Student: How does a small helical binder grip a surface made mostly of oily side chains and prolines, with few polar partners beyond a cluster of arginines? That is the problem at this site on an SRPBCC family protein from an unclassified Streptomyces.

The target is: MGTVHAKASGSASAQLVWERYAVYRHWAQWAPQITAVDAPGERIAPGARGTVSSWFGVTVRFRIDDVDETGHTWSWQVRLGPLKVRLLHAVTPTAEGALTTLTLRGPWIVIAPYTPLARLALRRLVRGGRSALPGR

The starting minibinder, 66 residues long, is: LLRLSEGDIIRYAMRPFKLIVRYVKRYSRNRKKHKGGGEEAEAEAARDWEELAEELRRLWEELLEA

Co-folded model of the target and the binder:
Amino acid sequence: MGTVHAKASGSASAQLVWERYAVYRHWAQWAPQITAVDAPGERIAPGARGTVSSWFGVTVRFRIDDVDETGHTWSWQVRLGPLKVRLLHAVTPTAEGALTTLTLRGPWIVIAPYTPLARLALRRLVRGGRSALPGR
Amino acid sequence: LLRLSEGDIIRYAMRPFKLIVRYVKRYSRNRKKHKGGGEEAEAEAARDWEELAEELRRLWEELLEA
Repeated sequence: MGTVHAKASGSASAQLVWERYAVYRHWAQWAPQITAVDAPGERIAPGARGTVSSWFGVTVRFRIDDVDETGHTWSWQVRLGPLKVRLLHAVTPTAEGALTTLTLRGPWIVIAPYTPLARLALRRLVRGGRSALPGR
Repeated sequence: LLRLSEGDIIRYAMRPFKLIVRYVKRYSRNRKKHKGGGEEAEAEAARDWEELAEELRRLWEELLEA
């Protein structure tokens, strides 16, 4: 078991970053490994379960744990067979836009190769301007 | 040449995840073959885990060498 902390800051507002996290339709646009999401409703909600299709050619099961729409934090778990990873995300406004953080817990064999992808995803989340992610 | 592009990061991550996916598929077949468990399932799962770990270690050594 291992733990990784990652962060990124950029020009997107905290509200924009939050919508990118909270609305399933946006996940494929900032998470480079995700091709599709199948989940109930349009937004993350506590207890929701779903699946993510990836370019690895496999479906990953997930469960949303906590969601704080006001505080802009959320946590979830993903499972690929016997491999389970827990994720905690937060968004904080800054003078230039927003800071987002991720705490990643799971087996090192998954955590280590995933970390570069996670850092890329965080950079995409906070990118302002011409991002393809609409506010709504 | 100071930073990897987004495409380079994605390409490098694809290799270890392909190995992980193979392990997961073997794990699923192992559970089905041994009706969900048992001493033989645990031994096979441990061998598959060690094989995966060694392949990933070797792959990372190759990437760091490049």

Tutor: It lays its first helix across the site and adds contacts from its second. Every structure and binding change here is computed by a predictive model, not measured. Substitutions are always in the binder, and each candidate is made from and compared with the reference, the best design so far.

Student: Binder E6 touches target L120 and forms salt bridges with R124 and R127, while binder Y27 rests on target P82. Does the binder bind better with E6D/Y27W?

Tutor: No, the prediction is about the same, so the reference stands. D6 keeps target L120 and pairs with R123 instead, and W27 covers target G81 and P82. The arginine cluster seems able to accommodate a shorter acid.

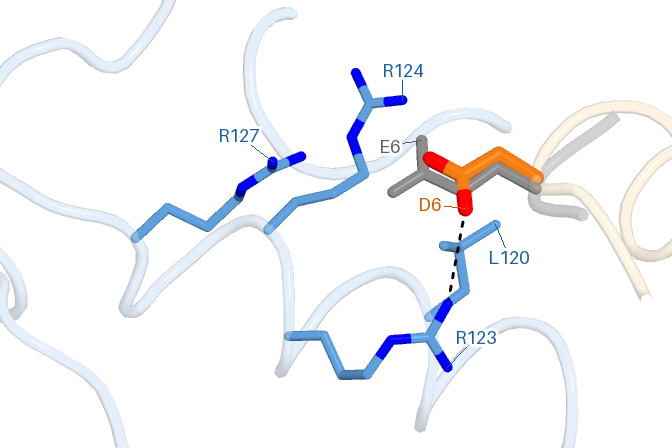
E6D is shown with target L120, R123, R124 and R127, with the old side chain gray, the new one orange and target residues blue. Each close-up shows one of several predicted models, with close polar atoms joined by dashes; the description keeps to bonds found in a majority of the models.

Student: Binder P16 meets target P113, and binder L56, in the second helix, meets target I109. Does P16S/L56I bind more tightly or more loosely?

Tutor: More tightly, as modelled, and it becomes the reference. S16 retains target P113, while I56 reaches both I109 and P113. Binder V24 gains target P82 and L83, though binder I10 loses P32 and W55. Removing a proline may relax the first helix, but neither substitution is tested alone.

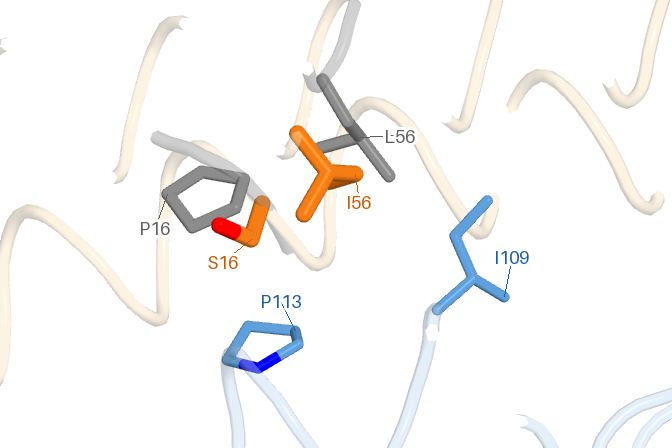
L56I and P16S are shown with target I109 and P113.

Student: Binder E6 now contacts target L120 and R124, and V24 nestles among target L80, P82 and L83. Should E6Y/V24T count as a gain of binding?

Tutor: No, it is predicted to lose binding. The model cannot place it reliably, so its contacts are unknown. Threonine's hydroxyl may suit that oily patch poorly, or tyrosine may fit badly by the arginines.

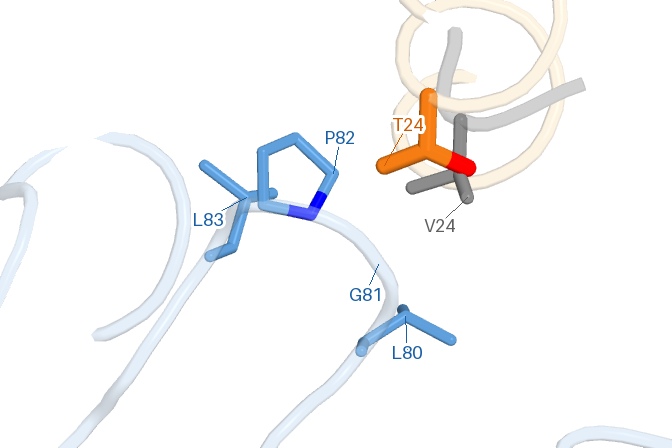
V24T is shown with target L80, G81, P82 and L83.

Student: What is the expected effect of E6A alone, replacing that same glutamate beside target L120 and R124?

Tutor: Essentially none is expected, and the reference stays. A6 has no stable partner, while binder W60 picks up target P113. The salt bridge appears dispensable in this design.

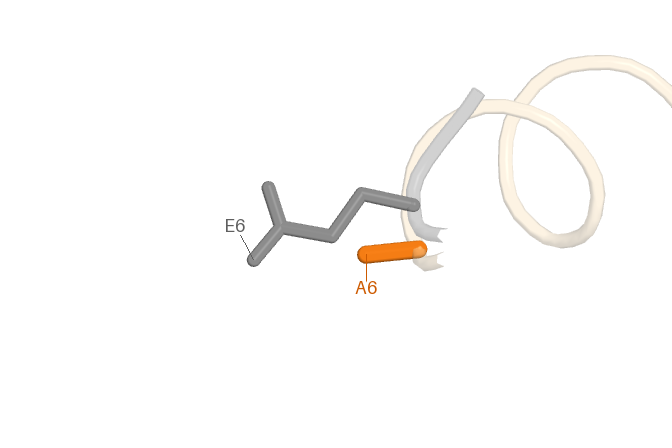
E6A is shown with the old binder laid onto the new pose and no target residue close enough to draw.

Student: Binder F17 lies against target F56, V110 and Y114. Give me a call on F17N: keep, cut, or indifferent?

Tutor: Keep; predicted binding improves greatly, making this the reference. N17 touches target W55, and binder I10, A13 and K18 gain target P32, W55 and F56, respectively. The bulky ring may have kept its neighbors from settling against the target, even though it made hydrophobic contacts itself.

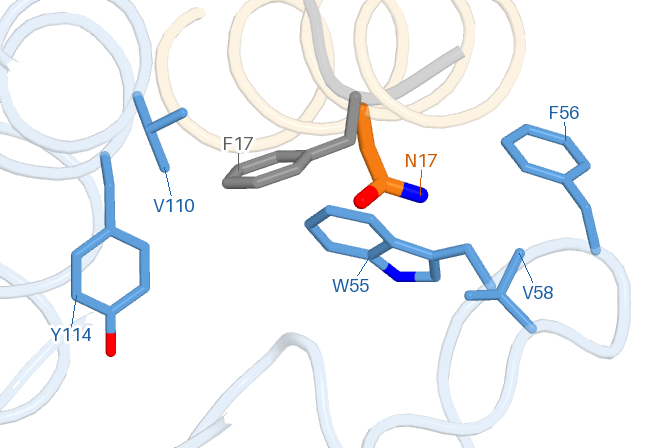
F17N is shown with target W55, F56, V58, V110 and Y114.

Student: Binder S16 touches target P113, I20 touches V110, A53 touches I109, and I56 spans I109 and P113. Is binding better with S16R/I20L/A53I/I56M?

Tutor: No, it is predicted to be worse. R16 hydrogen bonds to the backbone of target V110, but M56 lacks the P113 contact, binder N17 loses W55, and binder V24 loses P82 and L83. The new bond perhaps cannot repay the disturbed packing.

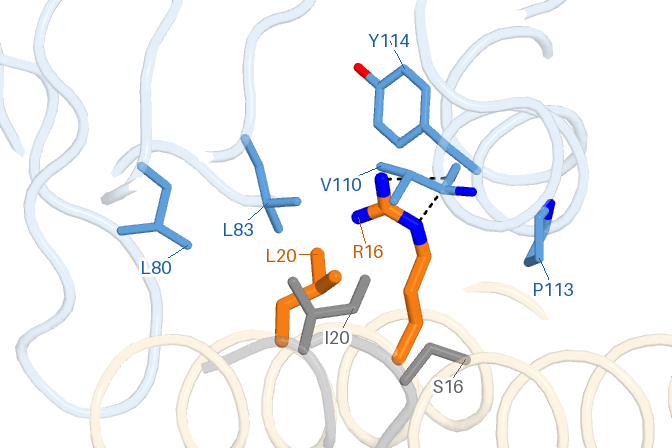
S16R and I20L are shown with target L80, L83, V110, P113 and Y114.

Student: Binder I9 sits on target P116 and L117, and I10 on target P32 and L120. Is I9V/I10V tighter or looser than the reference?

Tutor: Far looser in the prediction, with no dependable bound arrangement. Each valine is one carbon smaller than isoleucine, so the pair may no longer fill the space against this hydrophobic surface.

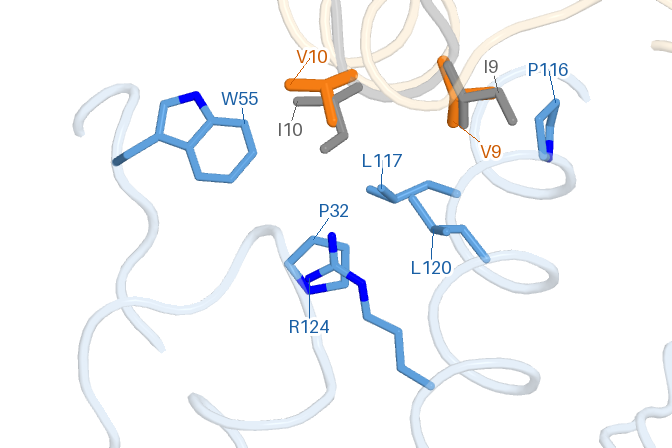
I10V and I9V are shown with target P32, W55, P116, L117 and L120.

Student: Binder Y12 contacts target P113, A13 contacts W55 and L117, V21 contacts V58, and L52 contacts I109. Does Y12H/A13E/V21Q/L52A gain binding?

Tutor: No, it suffers a large computed loss, and its placement is uncertain. Burying a charge at 13 could be costly, as could making 12 and 21 more polar or shrinking 52. Their effects cannot be separated.

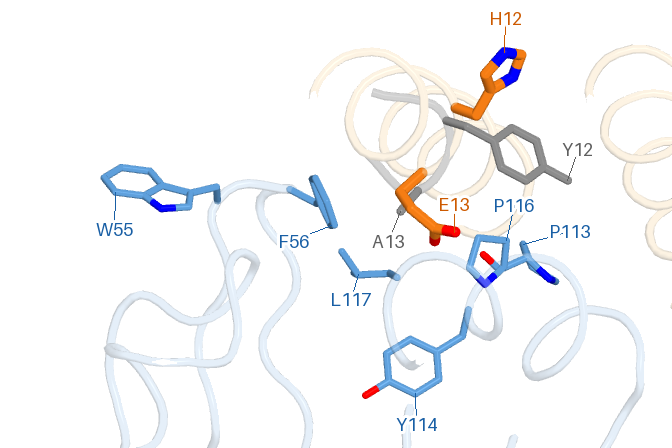
A13E and Y12H are shown with target W55, F56, P113, Y114, P116 and L117.

Student: What should I expect from A13T/S16A/Y27F/A53L? Binder A13 meets target W55 and L117, while S16, Y27 and A53 meet target P113, P82 and I109, respectively.

Tutor: Expect sharply diminished binding. No trustworthy pose emerges. Enlarging two alanines that face the target might crowd the interface, but no single substitution can be blamed.

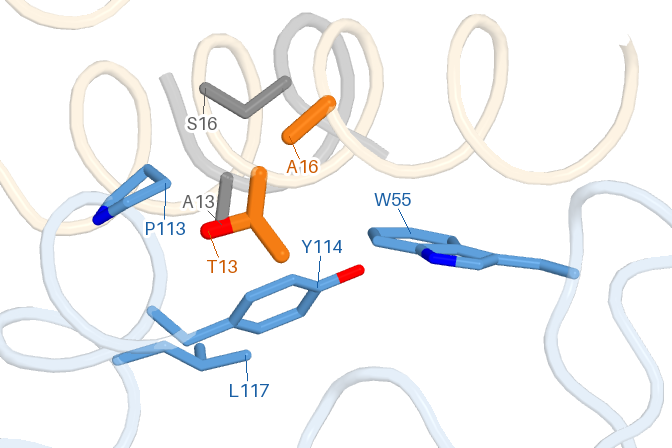
A13T and S16A are shown with target W55, P113, Y114 and L117.

Student: Binder Y12 and I56 both lean on target P113, and I56 also on I109. Keep, cut, or indifferent for Y12N/I56T?

Tutor: Cut; modelled binding worsens greatly. N12 finds no lasting contact, although T56 retains both partners. Binder W60 gains target P113 and P116, but binder N17 loses W55 and V24 loses L83. Aromatic rings stack well on proline, so losing the tyrosine is a plausible contributor.

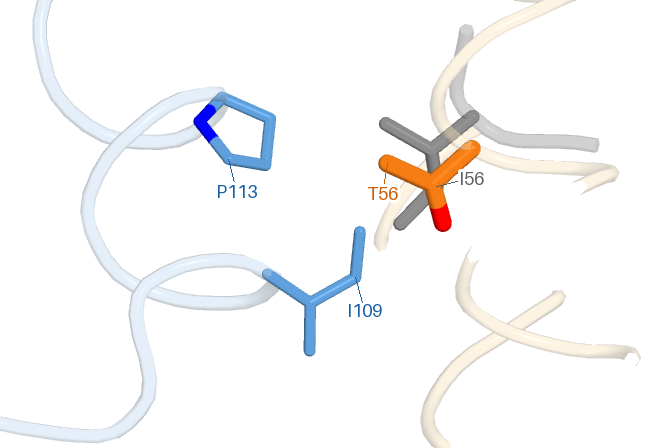
I56T is shown with target I109 and P113.

Student: Binder I10 touches target P32 and L120, and Y27 covers target P82. Does I10L/Y27K bind better?

Tutor: No, far worse by prediction, and the model settles on no clear arrangement. Leucine branches differently from isoleucine, and lysine offers proline no flat ring. Either change could spoil the fit.

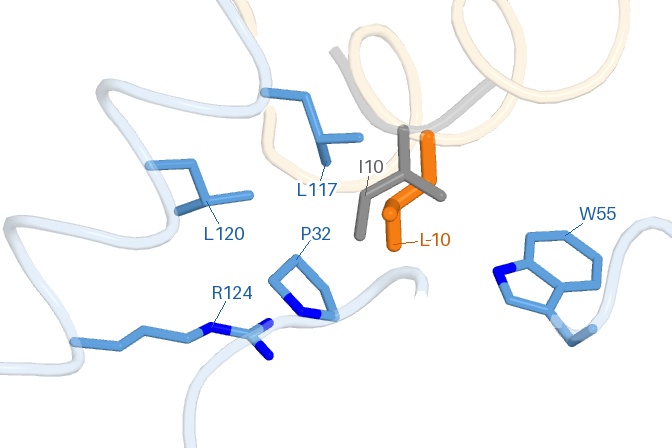
I10L is shown with target P32, W55, L117, L120 and R124.

Student: Binder I20 rests on target V110, and V21 on target V58. Does I20L/V21G hold more tightly or more loosely?

Tutor: Much more loosely, the model suggests. L20 switches to target L80, and G21 only grazes V58. Binder Y23 loses target L83, and V24 loses P82 and L83. Glycine removes packing surface and tends to weaken helices, which, with the shift at 20, may loosen this stretch.

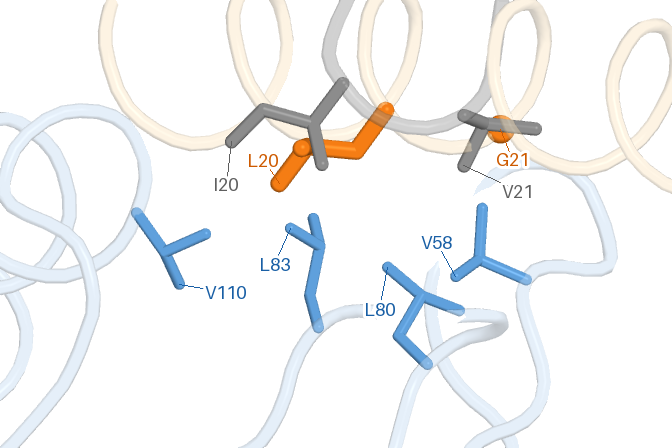
I20L and V21G are shown with target V58, L80, L83 and V110.

Student: Binder M14 contacts target W55 and F56; Y23 contacts L83; V24 contacts L80, P82 and L83; and I56 contacts I109 and P113. Is M14F/Y23I/V24M/I56L a gain-of-binding candidate?

Tutor: No, predicted binding falls steeply, leaving no reliable contacts to inspect. Larger side chains at 14 and 24 might overfill their spaces, though that is conjecture with four substitutions together.

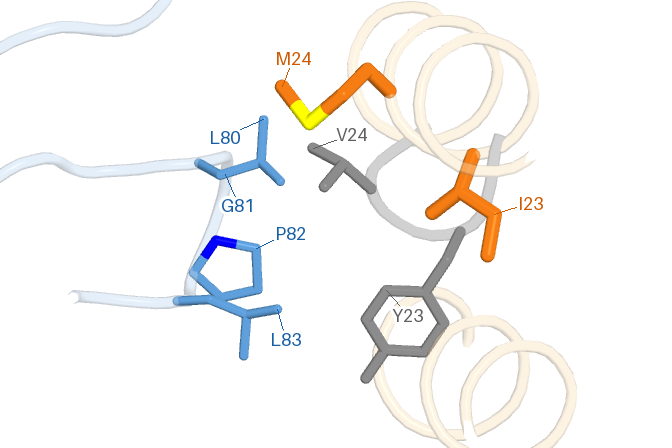
V24M and Y23I are shown with target L80, G81, P82 and L83.

Student: Binder A13 meets target W55 and L117, M14 meets W55 and F56, A53 meets I109, and I56 meets I109 and P113. What is the expected effect of A13T/M14K/A53G/I56Q?

Tutor: It is expected to enhance binding, and all four pass into the new reference. T13 and K14 keep their predecessors' partners, and G53 just brushes target I109. Q56 hydrogen bonds to the backbone of I109 while still touching P113. Binder I10 trades target L120 for W55 and W60 gains P116, while binder S16 and N17 largely disengage.

The hydrogen bond may help, and lysine's carbon chain can lie along aromatic rings much as methionine does, but the credit cannot be divided. A13T also appears in an earlier losing candidate, so a group's failure need not condemn each member.

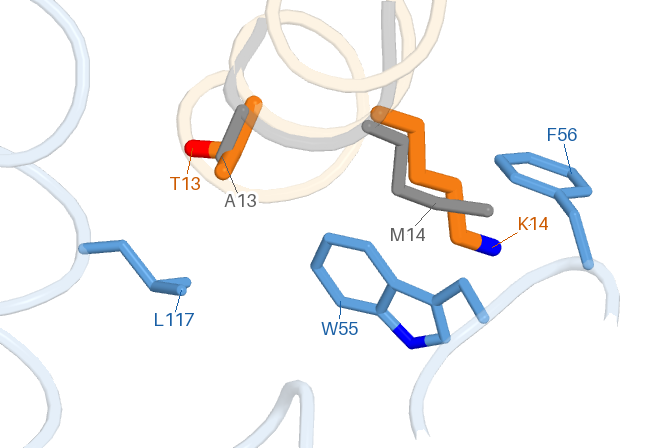
A13T and M14K are shown with target W55, F56 and L117.

Student: Binder N17 and G53 now only skim target W55 and I109, respectively, while K18 lies on target F56 and Y27 on P82. What is the call on N17T/K18R/Y27F/G53P?

Tutor: Cut; computed binding is far worse. T17 touches target F56 and hydrogen bonds to Y114, and R18 and F27 keep their partners. However, P53 has no stable contact and the binder shifts, so V21 loses target V58 and W49 loses L83 and P107. Proline may distort the second helix.

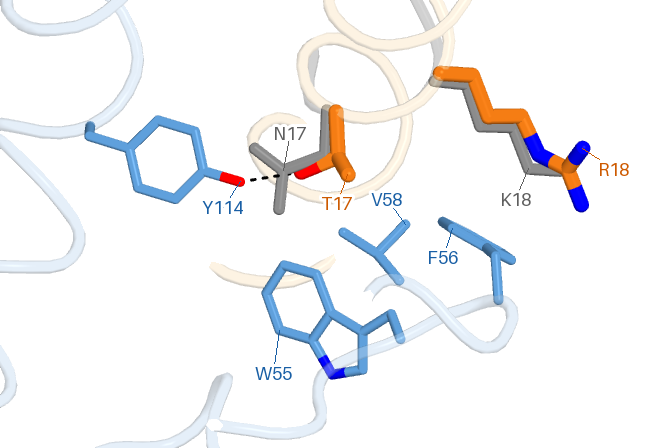
N17T and K18R are shown with target W55, F56, V58 and Y114.

Student: Binder S16 scarcely reaches target P113, I20 touches V110, Y27 touches P82, and W49 spans L83, P107 and I109. Does S16D/I20Y/Y27K/W49M improve binding?

Tutor: No, it is predicted to be much worse, with no convincing pose. Methionine probably cannot cover what tryptophan's broad ring does, and the new charges or the bulk at 20 may add to the cost.

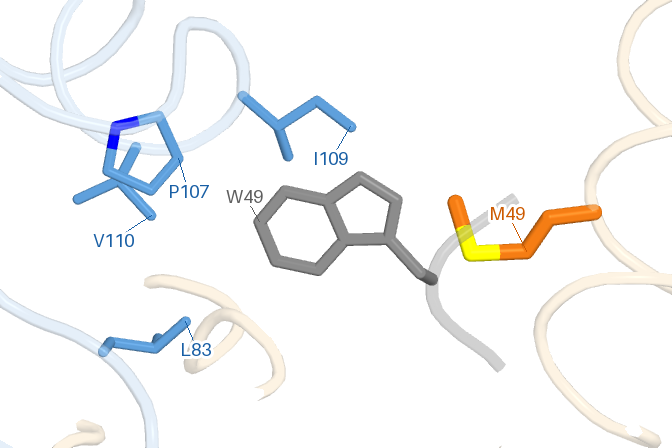
W49M is shown with target L83, P107, I109 and V110, with the candidate laid onto the earlier design's pose.

Student: Binder E6 still touches target L120 and pairs with R124. Is E6G tighter or looser?

Tutor: Far looser, as predicted. G6 makes no consistent contact, binder T13 moves from target W55 to F56, K18 loses F56, and Q56 loses its hydrogen bond. Since alanine is tolerated in an earlier reference, the missing salt bridge alone seems an unlikely cause. Glycine's flexibility may unsettle the helix, though the backgrounds differ.

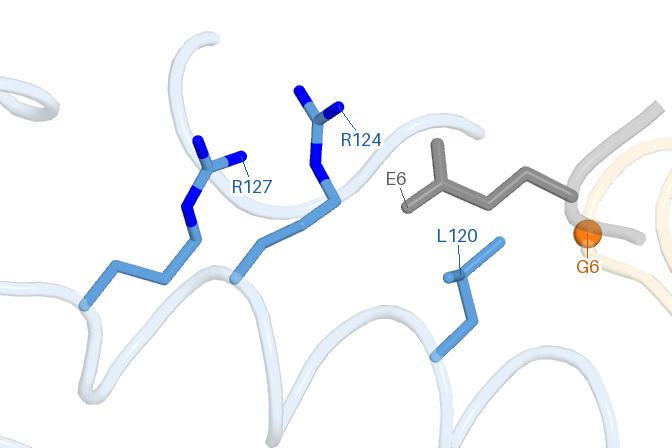
E6G is shown with target L120, R124 and R127.

Student: Binder N17 makes only glancing contact with target W55. Should N17F be considered a gain of binding?

Tutor: No, it loses predicted binding. F17 contacts target S54, W55, F56 and V58, and binder I10 regains L120, so the contacts do not explain the loss. It does agree with the earlier preference for asparagine over phenylalanine here.

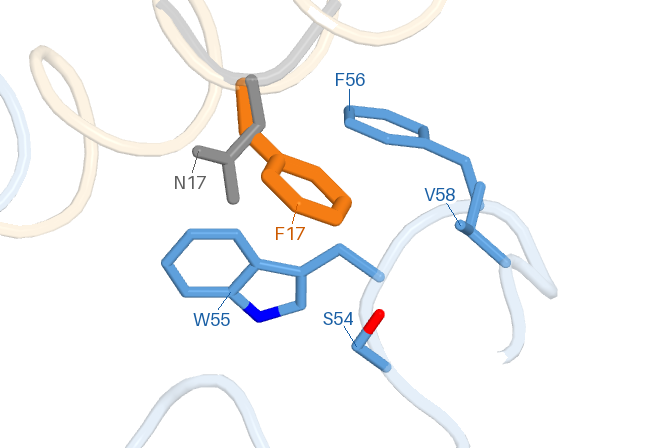
N17F is shown with target S54, W55, F56 and V58.

Student: Which design comes out best overall?

Tutor: The one carrying A13T/M14K/P16S/F17N/A53G/L56Q relative to the start. Its predicted binding is far better, and its interface is modelled with confidence.

Its sequence is: LLRLSEGDIIRYTKRSNKLIVRYVKRYSRNRKKHKGGGEEAEAEAARDWEELGEEQRRLWEELLEA

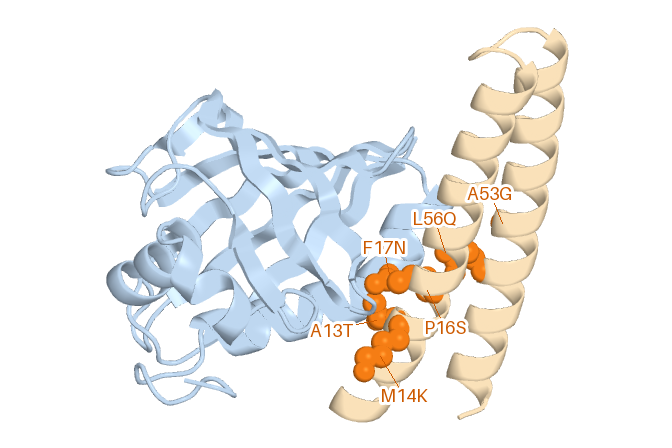
The whole final complex is shown with the target pale blue, the binder pale orange and side chains that differ from the start as orange spheres.

Student: What does this target want from a binder?

Tutor: The predictions favor closely fitted hydrophobic side chains along the first helix: binder I9 on target P116 and L117, I10 on W55, I20 on V110, V21 on V58, and V24 among L80, P82 and L83. They favor aromatic rings against the prolines and their neighbors: binder Y12 on target P113, Y23 on L83, Y27 on P82, W60 on P116, and W49 across L83, P107 and I109, with binder L52 also on I109. This rests on contacts and grouped substitutions, so each position's share is uncertain.

Polar residues have places too. The favored design has compact threonine at binder position 13, long lysines at 14 and 18 beside the target's aromatic rings, small serine at 16, and glutamine at 56 reaching the backbone of target I109. The clearest single preference is asparagine over phenylalanine at 17, while position 6 appears to need helix support more than charge.

The predictions argue against glycine at binder position 6 and, less directly, against glycine at 21, proline at 53, shortening 9 and 10, a charge at 13, or removing the rings at 12, 27 and 49. They favor side chains that let both helices sit well together, even when a bulkier one would touch more of the target.